Q: A glutamate on a helix of the target faces both an arginine and a lysine of the starting nanobody. The target is a DUF3892 domain-containing protein from Algoriphagus.

Target sequence: MKRLRILCSKKLPKGTFEGDITHIGGVNGTGEKWNISVREAVEGINSGVFEFFVVEQFEEINVKVTGDIEKSLTALGQGYLHNLLLDLPDCP

Starting nanobody: QVQLVESGGGVVQPGRSLRLSCAASGFTSDIIFMGWYRQAPGKQRELVARISYNGKIINYADSVKGRFTISRDNSKNTMYLQMNSLKPEDTAVYYCAAKAVDDNLIFSEHWGQGTQVTVSS

Co-folded model of the target and the binder:
């Protein structure tokens, strides 16, 4: 299982699915950039190949798959209701 | 070299069973899913069944639900399709496929050469 830090996210333009995340990105252990769709990330998490996290205030916050019909990615810090993935910089 | 090798095809009468096998070798990437696709003459290739690496996600085409069972044996790196209650409509070439991902999160698809399944009286 690969554990990967998410450094950026791509969000849908307003007027489609406000706040929806379409892609996540980061840097692998050799310094190479990666960028994948949420669908690919969900498949990797649920198949047991990937694990993702974000960092807030020096703590690792695990990313979870949420949703019923449309799967999405969520990272909630302790005491927060806000999805931390929305706060990441846009992916280049 | 990456290889997917199918076996277990043949000619059977309606109502009988077959078990297909797919042996995977040569993968240096992580396999996310393995699956069976089929293509009948004059038809488009369609998904029959797929299974995730950890075995927890399994999908079937509606036309085979309740009759076909997909499974894997990680110790042999082999995937199986148990096909029960076979119908003439199941006649097709059956292909093993794998979706893999490398360390750069680049996804790839790999295909076997196919095995013929013929269901006829």
């Amino acid at each position: 299982m690969k554990r990967l830090r998410i450094l950026c996210s791509k969000k849908l333009p307003k007027g489609t699915f406000e706040g929806d995340i379409t892609h996540i990105g980061g840097v692998n252990g050799t310094g190479e950039k990666w960028n994948i769709s949420v669908r690919e990330a969900v498949e990797g998490i649920n198949s047991g190949v990937f694990e993702f996290f974000v960092v807030e205030q020096f703590e690792e916050i695990n990313v979870k798959v949420t949703g019923d019909i449309e799967k999405s990615l969520t990272a909630l810090g302790q005491g927060y209701l806000h999805n931390l993935l929305l706060d990441l910089p846009d992916c280049p | 070299q990456v290889q997917l090798v199918e076996s277990g095809g043949g000619v059977v009468q309606p109502g009988r069973s077959l078990r297909l096998s797919c042996a995977a070798s040569g993968f240096t990437s992580d396999i996310i899913f393995m699956g069976w696709y089929r293509q009948a003459p004059g038809k488009q290739r369609e998904l029959v069944a797929r299974i995730s690496y950890n075995g927890k996600i399994i999908n079937y085409a509606d036309s085979v639900k309740g009759r076909f069972t997909i499974s894997r044996d990680n110790s042999k790196n082999t995937m199986y399709l148990q096909m029960n209650s076979l119908k003439p409509e199941d006649t097709a070439v059956y292909y093993c496929a794998a979706k893999a991902v490398d360390d750069n999160l680049i996804f790839s698809e790999h295909w076997g050469q196919g095995t013929q399944v013929t269901v006829s009286s």

How do the two meet?

A: Every structure and outcome here is computed by structure prediction rather than measured. Numbering runs sequentially along each chain, without an antibody scheme, and residues are the binder's unless assigned to the target.

That glutamate is target E43, which forms salt bridges with R50 and K99 and touches I32 and F33. CDR2 sits by target N46 and S47 at the helix's end, while CDR3 reaches across the target's strands.

Q: The first candidate is N54Q+I57N, in CDR2. N54 hydrogen-bonds to the backbone of target N46 and S47, and I57 rests on target N46. Would the binder hold on more firmly?

A: No, it is predicted to hold far less firmly, and no reliable pose emerges. Backbone bonding or nonpolar packing may suffer, but this pair cannot separate the two. The start remains the working design.

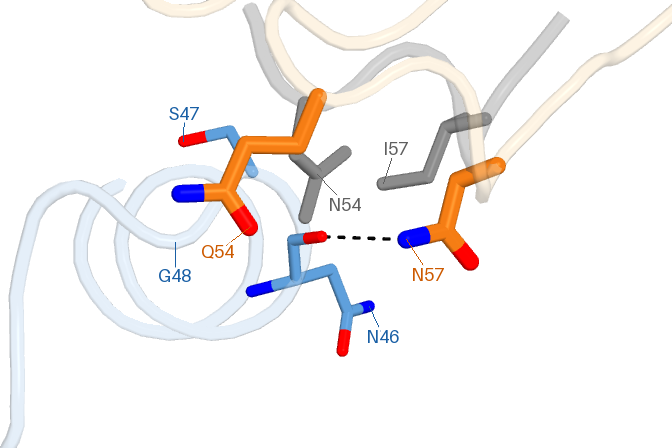
N54Q+I57N near target N46, S47 and G48, with old side chains gray, new ones orange and target residues blue. Only one of the repeated predictions is pictured each time, with dashes for its possible hydrogen bonds; the text goes by what most predictions agree on, which may be fewer bonds.

Q: In CDR3, N104 hydrogen-bonds to target N28 and E32, and L105 lies against target L4, W34, I36 and F50. Is N104R+L105I affinity-enhancing, affinity-reducing or affinity-neutral?

A: Affinity-neutral in the prediction, so neither mutation is kept. R104 forms a salt bridge with target E32, while I105 trades target I36 for K2. The new contacts may simply balance the old.

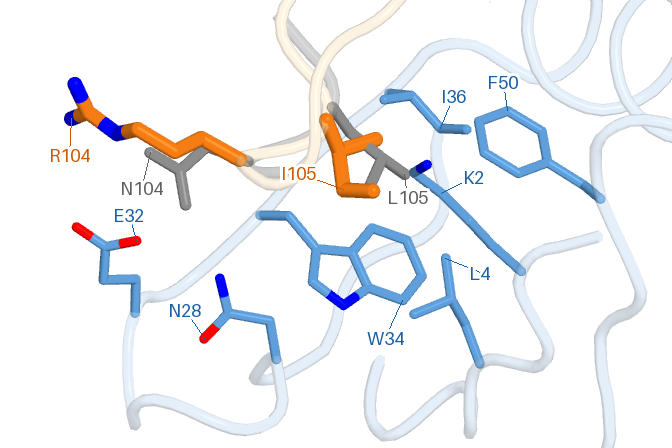
N104R+L105I among target K2, L4, N28, E32, W34, I36 and F50.

Q: Suppose N54Q alone is present, altering the residue bonded to the target's helix end. Is this a poorer binder?

A: Yes, a poorer one is predicted, without a dependable pose, and it is set aside. Glutamine keeps the amide, but its extra carbon probably carries it past the backbone partners. The earlier pair fares worse still, suggesting that I57N adds harm there.

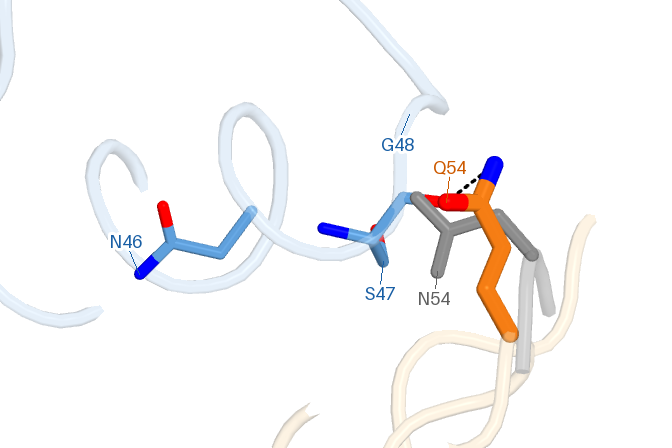
N54Q beside target N46, S47 and G48.

Q: K99 pairs with target E43, and N104 bonds to target N28 and E32. Does K99R+N104S, in CDR3, make the binder stickier?

A: Yes, stickier as modelled, and it becomes the working design. R99 keeps the salt bridge and also presses against target E43, while S104 bonds to target E32. Arginine's broad charged group may fit the glutamate better, though either mutation could be responsible.

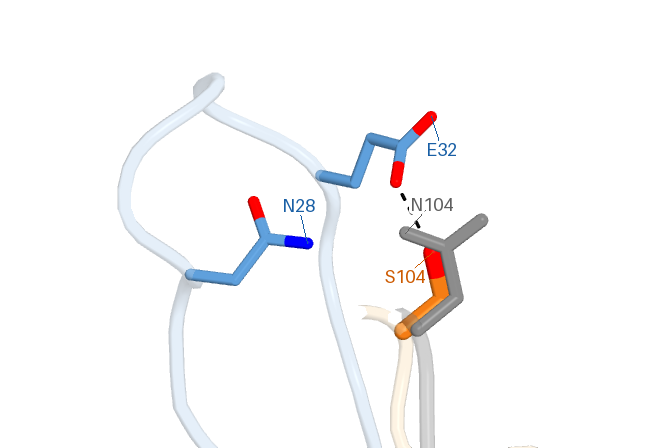
N104S beside target N28 and E32.

Q: G55 in CDR2 has no lasting target contact, and S104 has its bond to target E32. With G55R+S104T, would the binder hold on more firmly?

A: Yes, a firmer hold is predicted, and both mutations carry forward. T104 leans on target E32, while R55 finds no steady partner. Elsewhere, I32 now touches target V49 and N54 touches target G48. The loops may settle differently, but direct contacts leave the gain unexplained.

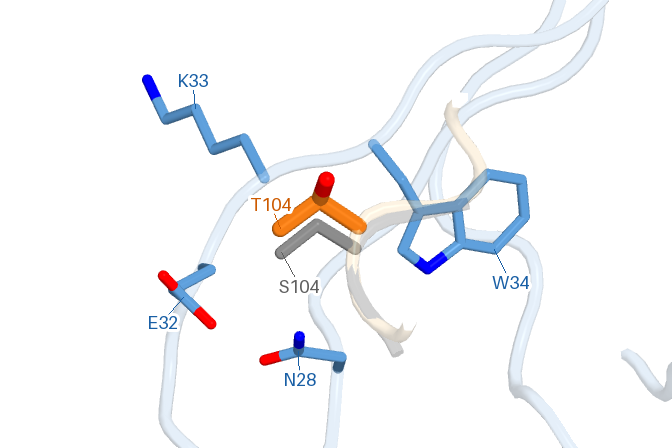
S104T near target N28, E32, K33 and W34.

Q: How would you categorise T104S, which returns the threonine lying on target E32 to serine?

A: As affinity-neutral in the prediction, so T104 stays. Serine regains the hydrogen bond to target E32. Since either residue serves, the preceding gain probably owes more to G55R.

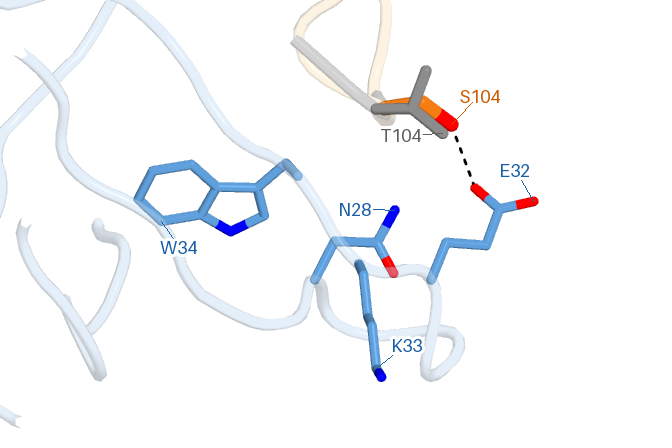
T104S near target N28, E32, K33 and W34.

Q: In CDR2, Y53 rests on target V49, and R55 has no regular contact. Suppose Y53L+R55G is present. Is the binder poorer?

A: Yes, far poorer by prediction, and the working design stands. L53 only grazes target S47 and V49, and N54 loses target G48. Losing the aromatic ring may matter, as may an indirect effect of removing R55.

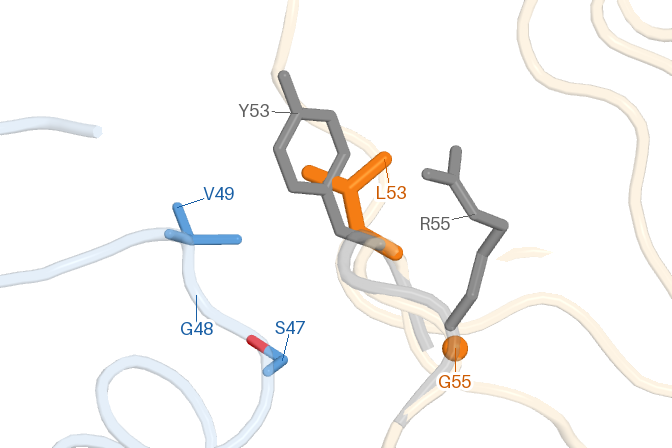
Y53L+R55G near target S47, G48 and V49.

Q: R99 lies against target E43 and pairs with its charge. Does R99F make the binder stickier?

A: No, it is computed to be far less sticky and is dropped. No trustworthy pose emerges, but a phenyl ring cannot form a salt bridge, which is the likely cost.

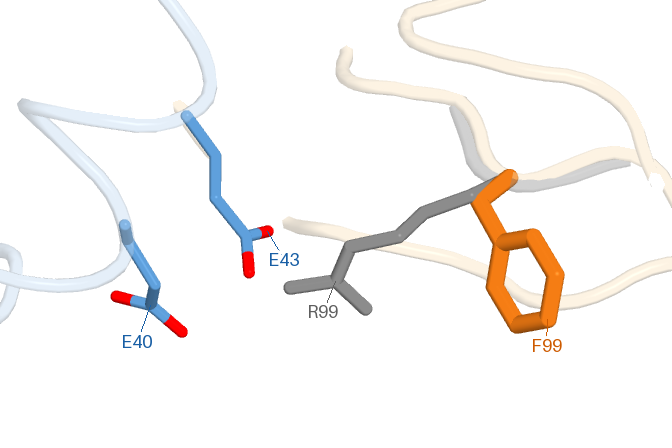
R99F beside target E40 and E43.

Q: Y53 touches target V49, and L105 now contacts target L4, W34, I36, F50 and F52. Would Y53D+L105W give a firmer hold?

A: No, the predicted hold is far weaker, with no reliable pose, so neither is kept. Aspartate would put a charge beside a nonpolar valine, and tryptophan may crowd the hydrophobic patch. Either could account for the loss.

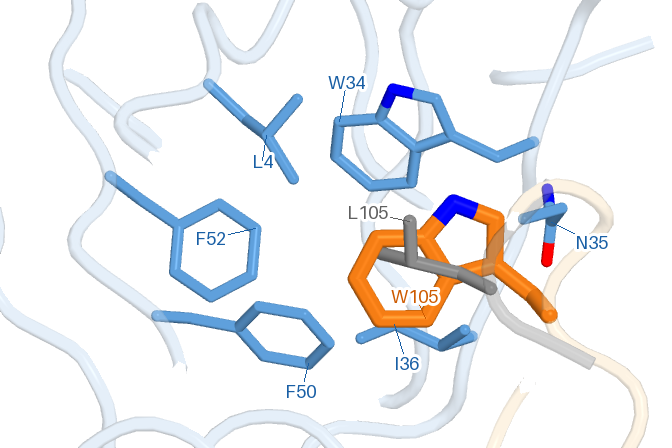
L105W laid onto the earlier design's pose, among target L4, W34, I36, F50 and F52.

Q: Which category fits R99L, another replacement for the arginine paired with target E43?

A: Strongly affinity-reducing, as predicted, so R99 stays. The pose is uncertain. Leucine offers nonpolar bulk, which presumably cannot replace a positive charge next to glutamate.

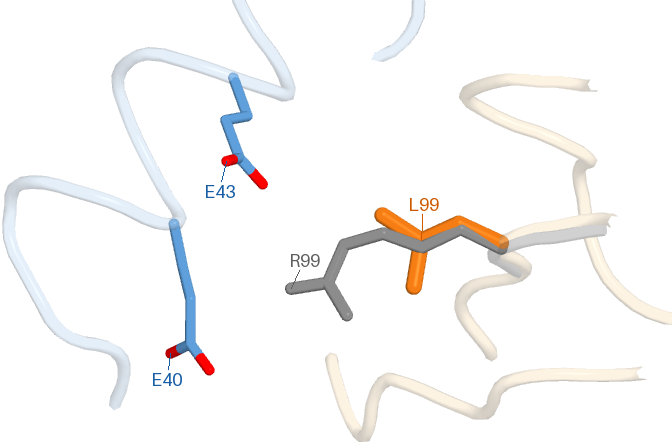
R99L beside target E40 and E43.

Q: D30 in CDR1 forms a salt bridge with target K2 and touches target V49. N54 bonds to the backbone of target N46 and S47 and touches target G48. Suppose D30V+N54I is present. Is the binder poorer?

A: Yes, it is predicted to be far poorer, lacks a credible pose and is discarded. Both new side chains are nonpolar, so the salt bridge and side-chain hydrogen bonding would go. Their shares of the loss are unknown.

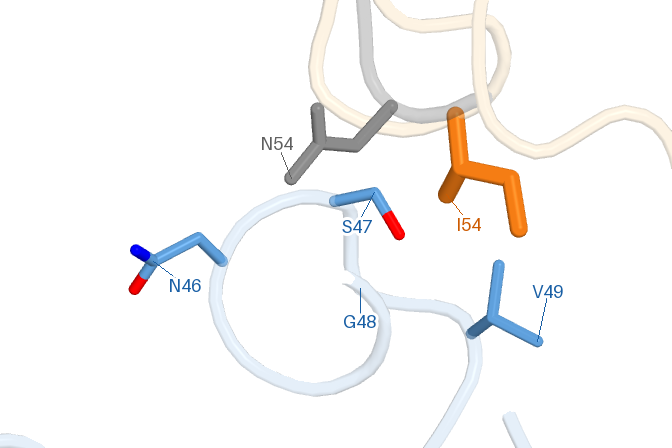
N54I near target N46, S47, G48 and V49.

Q: Does N54T, at that same contact with the target's backbone, make the binder stickier?

A: No, far less sticky as modelled, with no settled pose, and N54 remains. Threonine can hydrogen-bond, but it is shorter and branched. Together with N54Q, this suggests that the helix end needs asparagine's particular reach and shape.

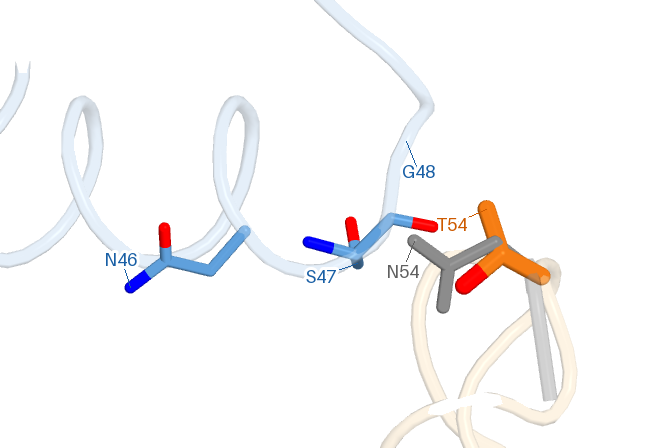
N54T laid onto the earlier design's pose, beside target N46, S47 and G48.

Q: I32 in CDR1 touches target E43 and V49. With I32P, would the binder hold on more firmly?

A: Yes, more firmly in the prediction, and P32 joins the working design. Proline keeps only the contact with target V49. S29 gains a hydrogen bond to target K2, D30 swaps its salt bridge with that lysine for a bond to the backbone of target M1, and F33 reaches target S47. N54 loses its side-chain bond to target S47 but keeps the one between their backbones. Proline restricts the backbone, so it may hold CDR1 in a shape that suits this surface.

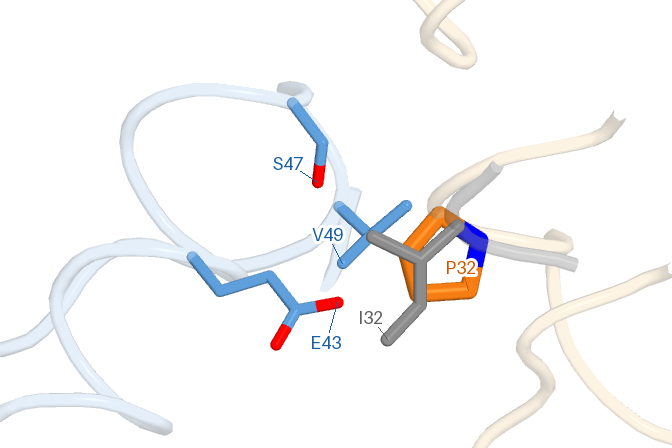
I32P near target E43, S47 and V49.

Q: F33 in CDR1 lies on target E43 and S47, and F107 in CDR3 on target E40 and E43. How would you categorise F33E+F107W?

A: Affinity-reducing by prediction, so it is left behind. E33 brings a negative charge close to target E43, and R99 no longer packs against that glutamate. W107 keeps the ring's contacts and adds target G44. Repulsion is a plausible cause, though the larger ring may contribute.

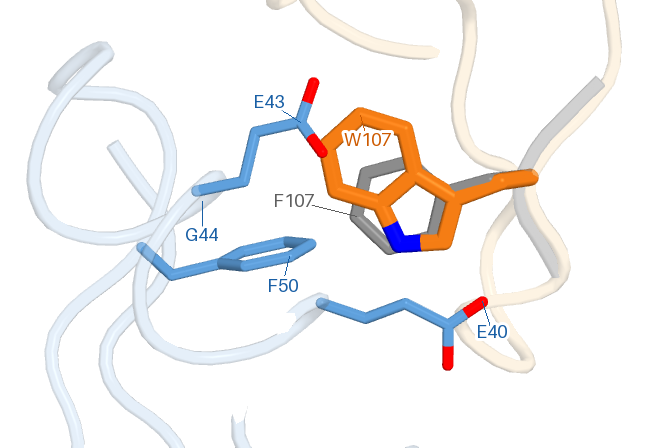
F107W near target E40, E43, G44 and F50.

Q: Suppose P32L+F33Y replaces the proline on target V49 and the ring on target E43 and S47. Is the binder poorer?

A: Yes, poorer as computed, and the working design is unchanged. L32 touches target E43 and V49, and Y33 keeps phenylalanine's partners. D30 pairs with target K2 again, but the CDR1 hydrogen bonds to target M1 and K2 disappear, and F107 leaves target E43. This looks like a reversal of proline's effect, although the added hydroxyl cannot be excluded.

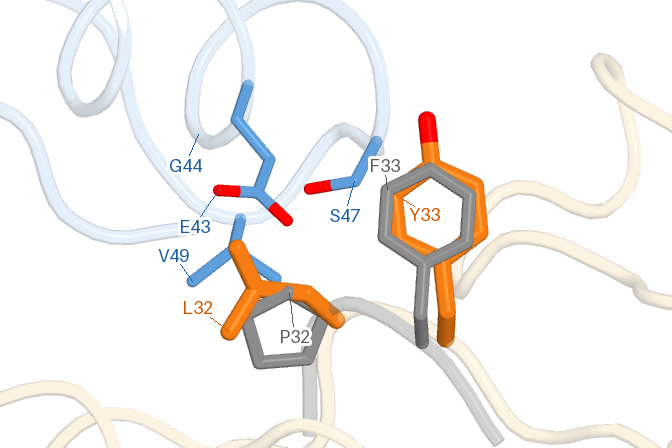
P32L+F33Y near target E43, G44, S47 and V49.

Q: With P32 in place, R99 still pairs with target E43. Does R99F make this version stickier?

A: No, it is again predicted to be far less sticky and is not kept. F99 makes no lasting target contact, and F107 loses target E43. The proline apparently cannot make up for the missing charge.

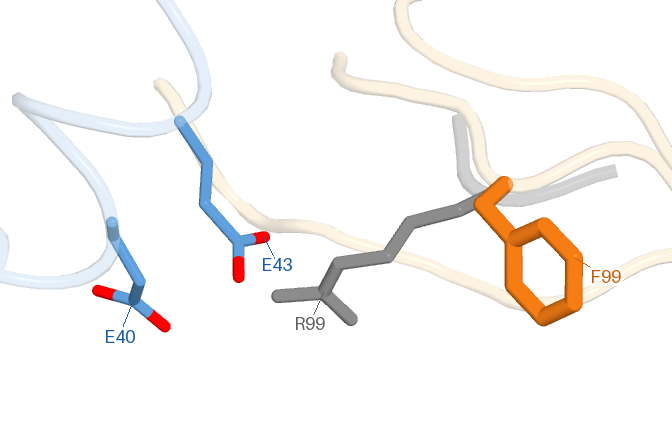
R99F with target E40 and E43.

Q: Would R99N, putting a neutral amide in place of that salt bridge partner, give a firmer hold?

A: No, a far weaker one is expected, so R99 stays. N99 scarcely reaches target E43, S29 loses its bond to target K2, and F107 loses target E43. Polarity without length or charge seems insufficient.

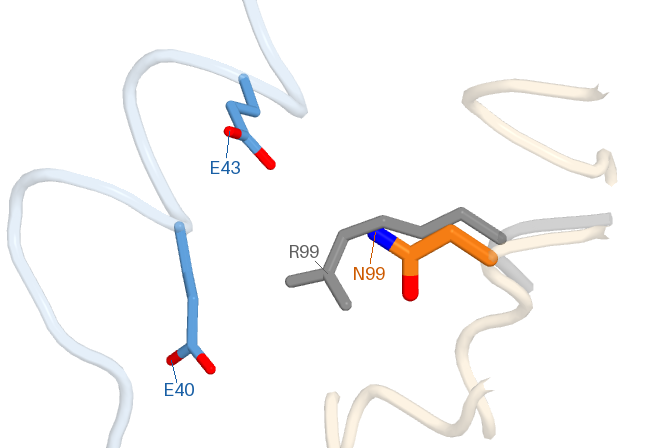
R99N beside target E40 and E43.

Q: R99K+L105M changes both the partner of target E43 and the leucine on the hydrophobic patch around target W34. What is its category?

A: Affinity-reducing in the prediction, and neither mutation carries forward. M105 touches the same residues as leucine. K99 keeps the salt bridge but sits near the positive charge of target R39. N54 regains its side-chain bond to target S47, while F107 loses target E43. Lysine may fit less well between these charges, or flexible methionine may pack less snugly.

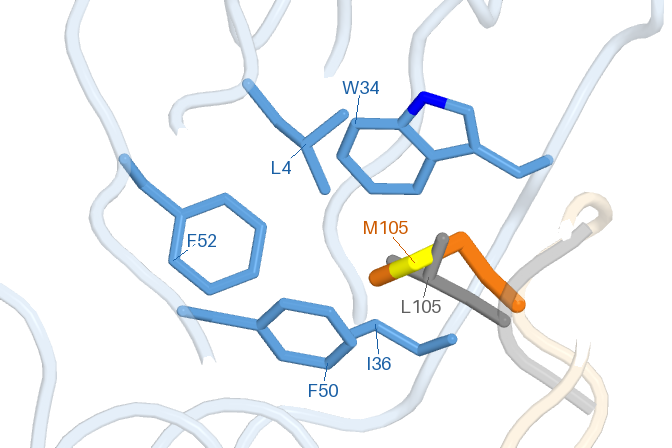
L105M among target L4, W34, I36, F50 and F52.

Q: P32 rests on target V49, and T104 on target E32. Suppose P32L+T104G is present. Is the binder poorer?

A: Yes, a poorer one is predicted, and the working design stands. L32 contacts target E43 and V49, while G104 only brushes target N28, E32 and W34. As in the other P32L candidate, CDR1 loses its hydrogen bonds to target M1 and K2, and F107 leaves target E43. That recurrence points to the loss of proline, though glycine may also loosen CDR3.

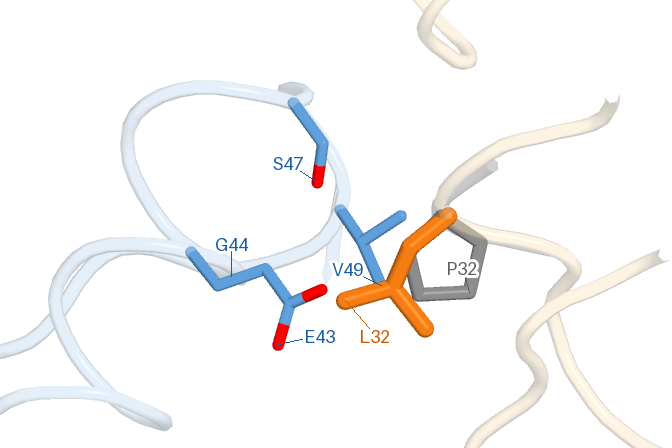
P32L near target E43, G44, S47 and V49.

Q: Which design comes out best overall?

A: The one carrying I32P+G55R+K99R+N104T. Its predicted binding is far better than the start's, and its interface is modelled with confidence.

Its sequence: QVQLVESGGGVVQPGRSLRLSCAASGFTSDIPFMGWYRQAPGKQRELVARISYNRKIINYADSVKGRFTISRDNSKNTMYLQMNSLKPEDTAVYYCAARAVDDTLIFSEHWGQGTQVTVSS

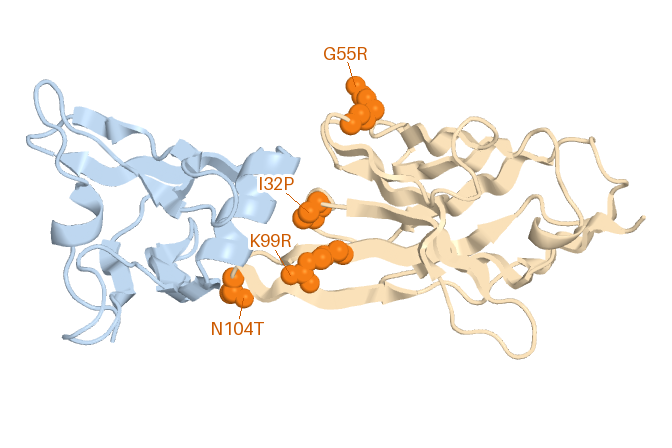
The whole final complex, with the target pale blue, the binder pale orange and side chains that differ from the start as orange spheres.

Q: What does this target want from a binder?

A: The predictions favor a long, positive side chain at binder position 99, preferably arginine, against target E43, with F33 and F107 packed around that glutamate. They favor asparagine at 54 for the backbone at the target's helix end, and proline at 32 beside target V49.

The best design also keeps Y53 on target V49, L105 on the hydrophobic strand patch and R55 without a steady contact, though the evidence for these comes from paired mutations. Position 104, by target E32, accepts serine or threonine about equally.

The predictions disfavor uncharged residues at 99 and even close polar substitutes at 54. Less certainly, they argue against an acid beside target E43 or V49, and against much more bulk at 105.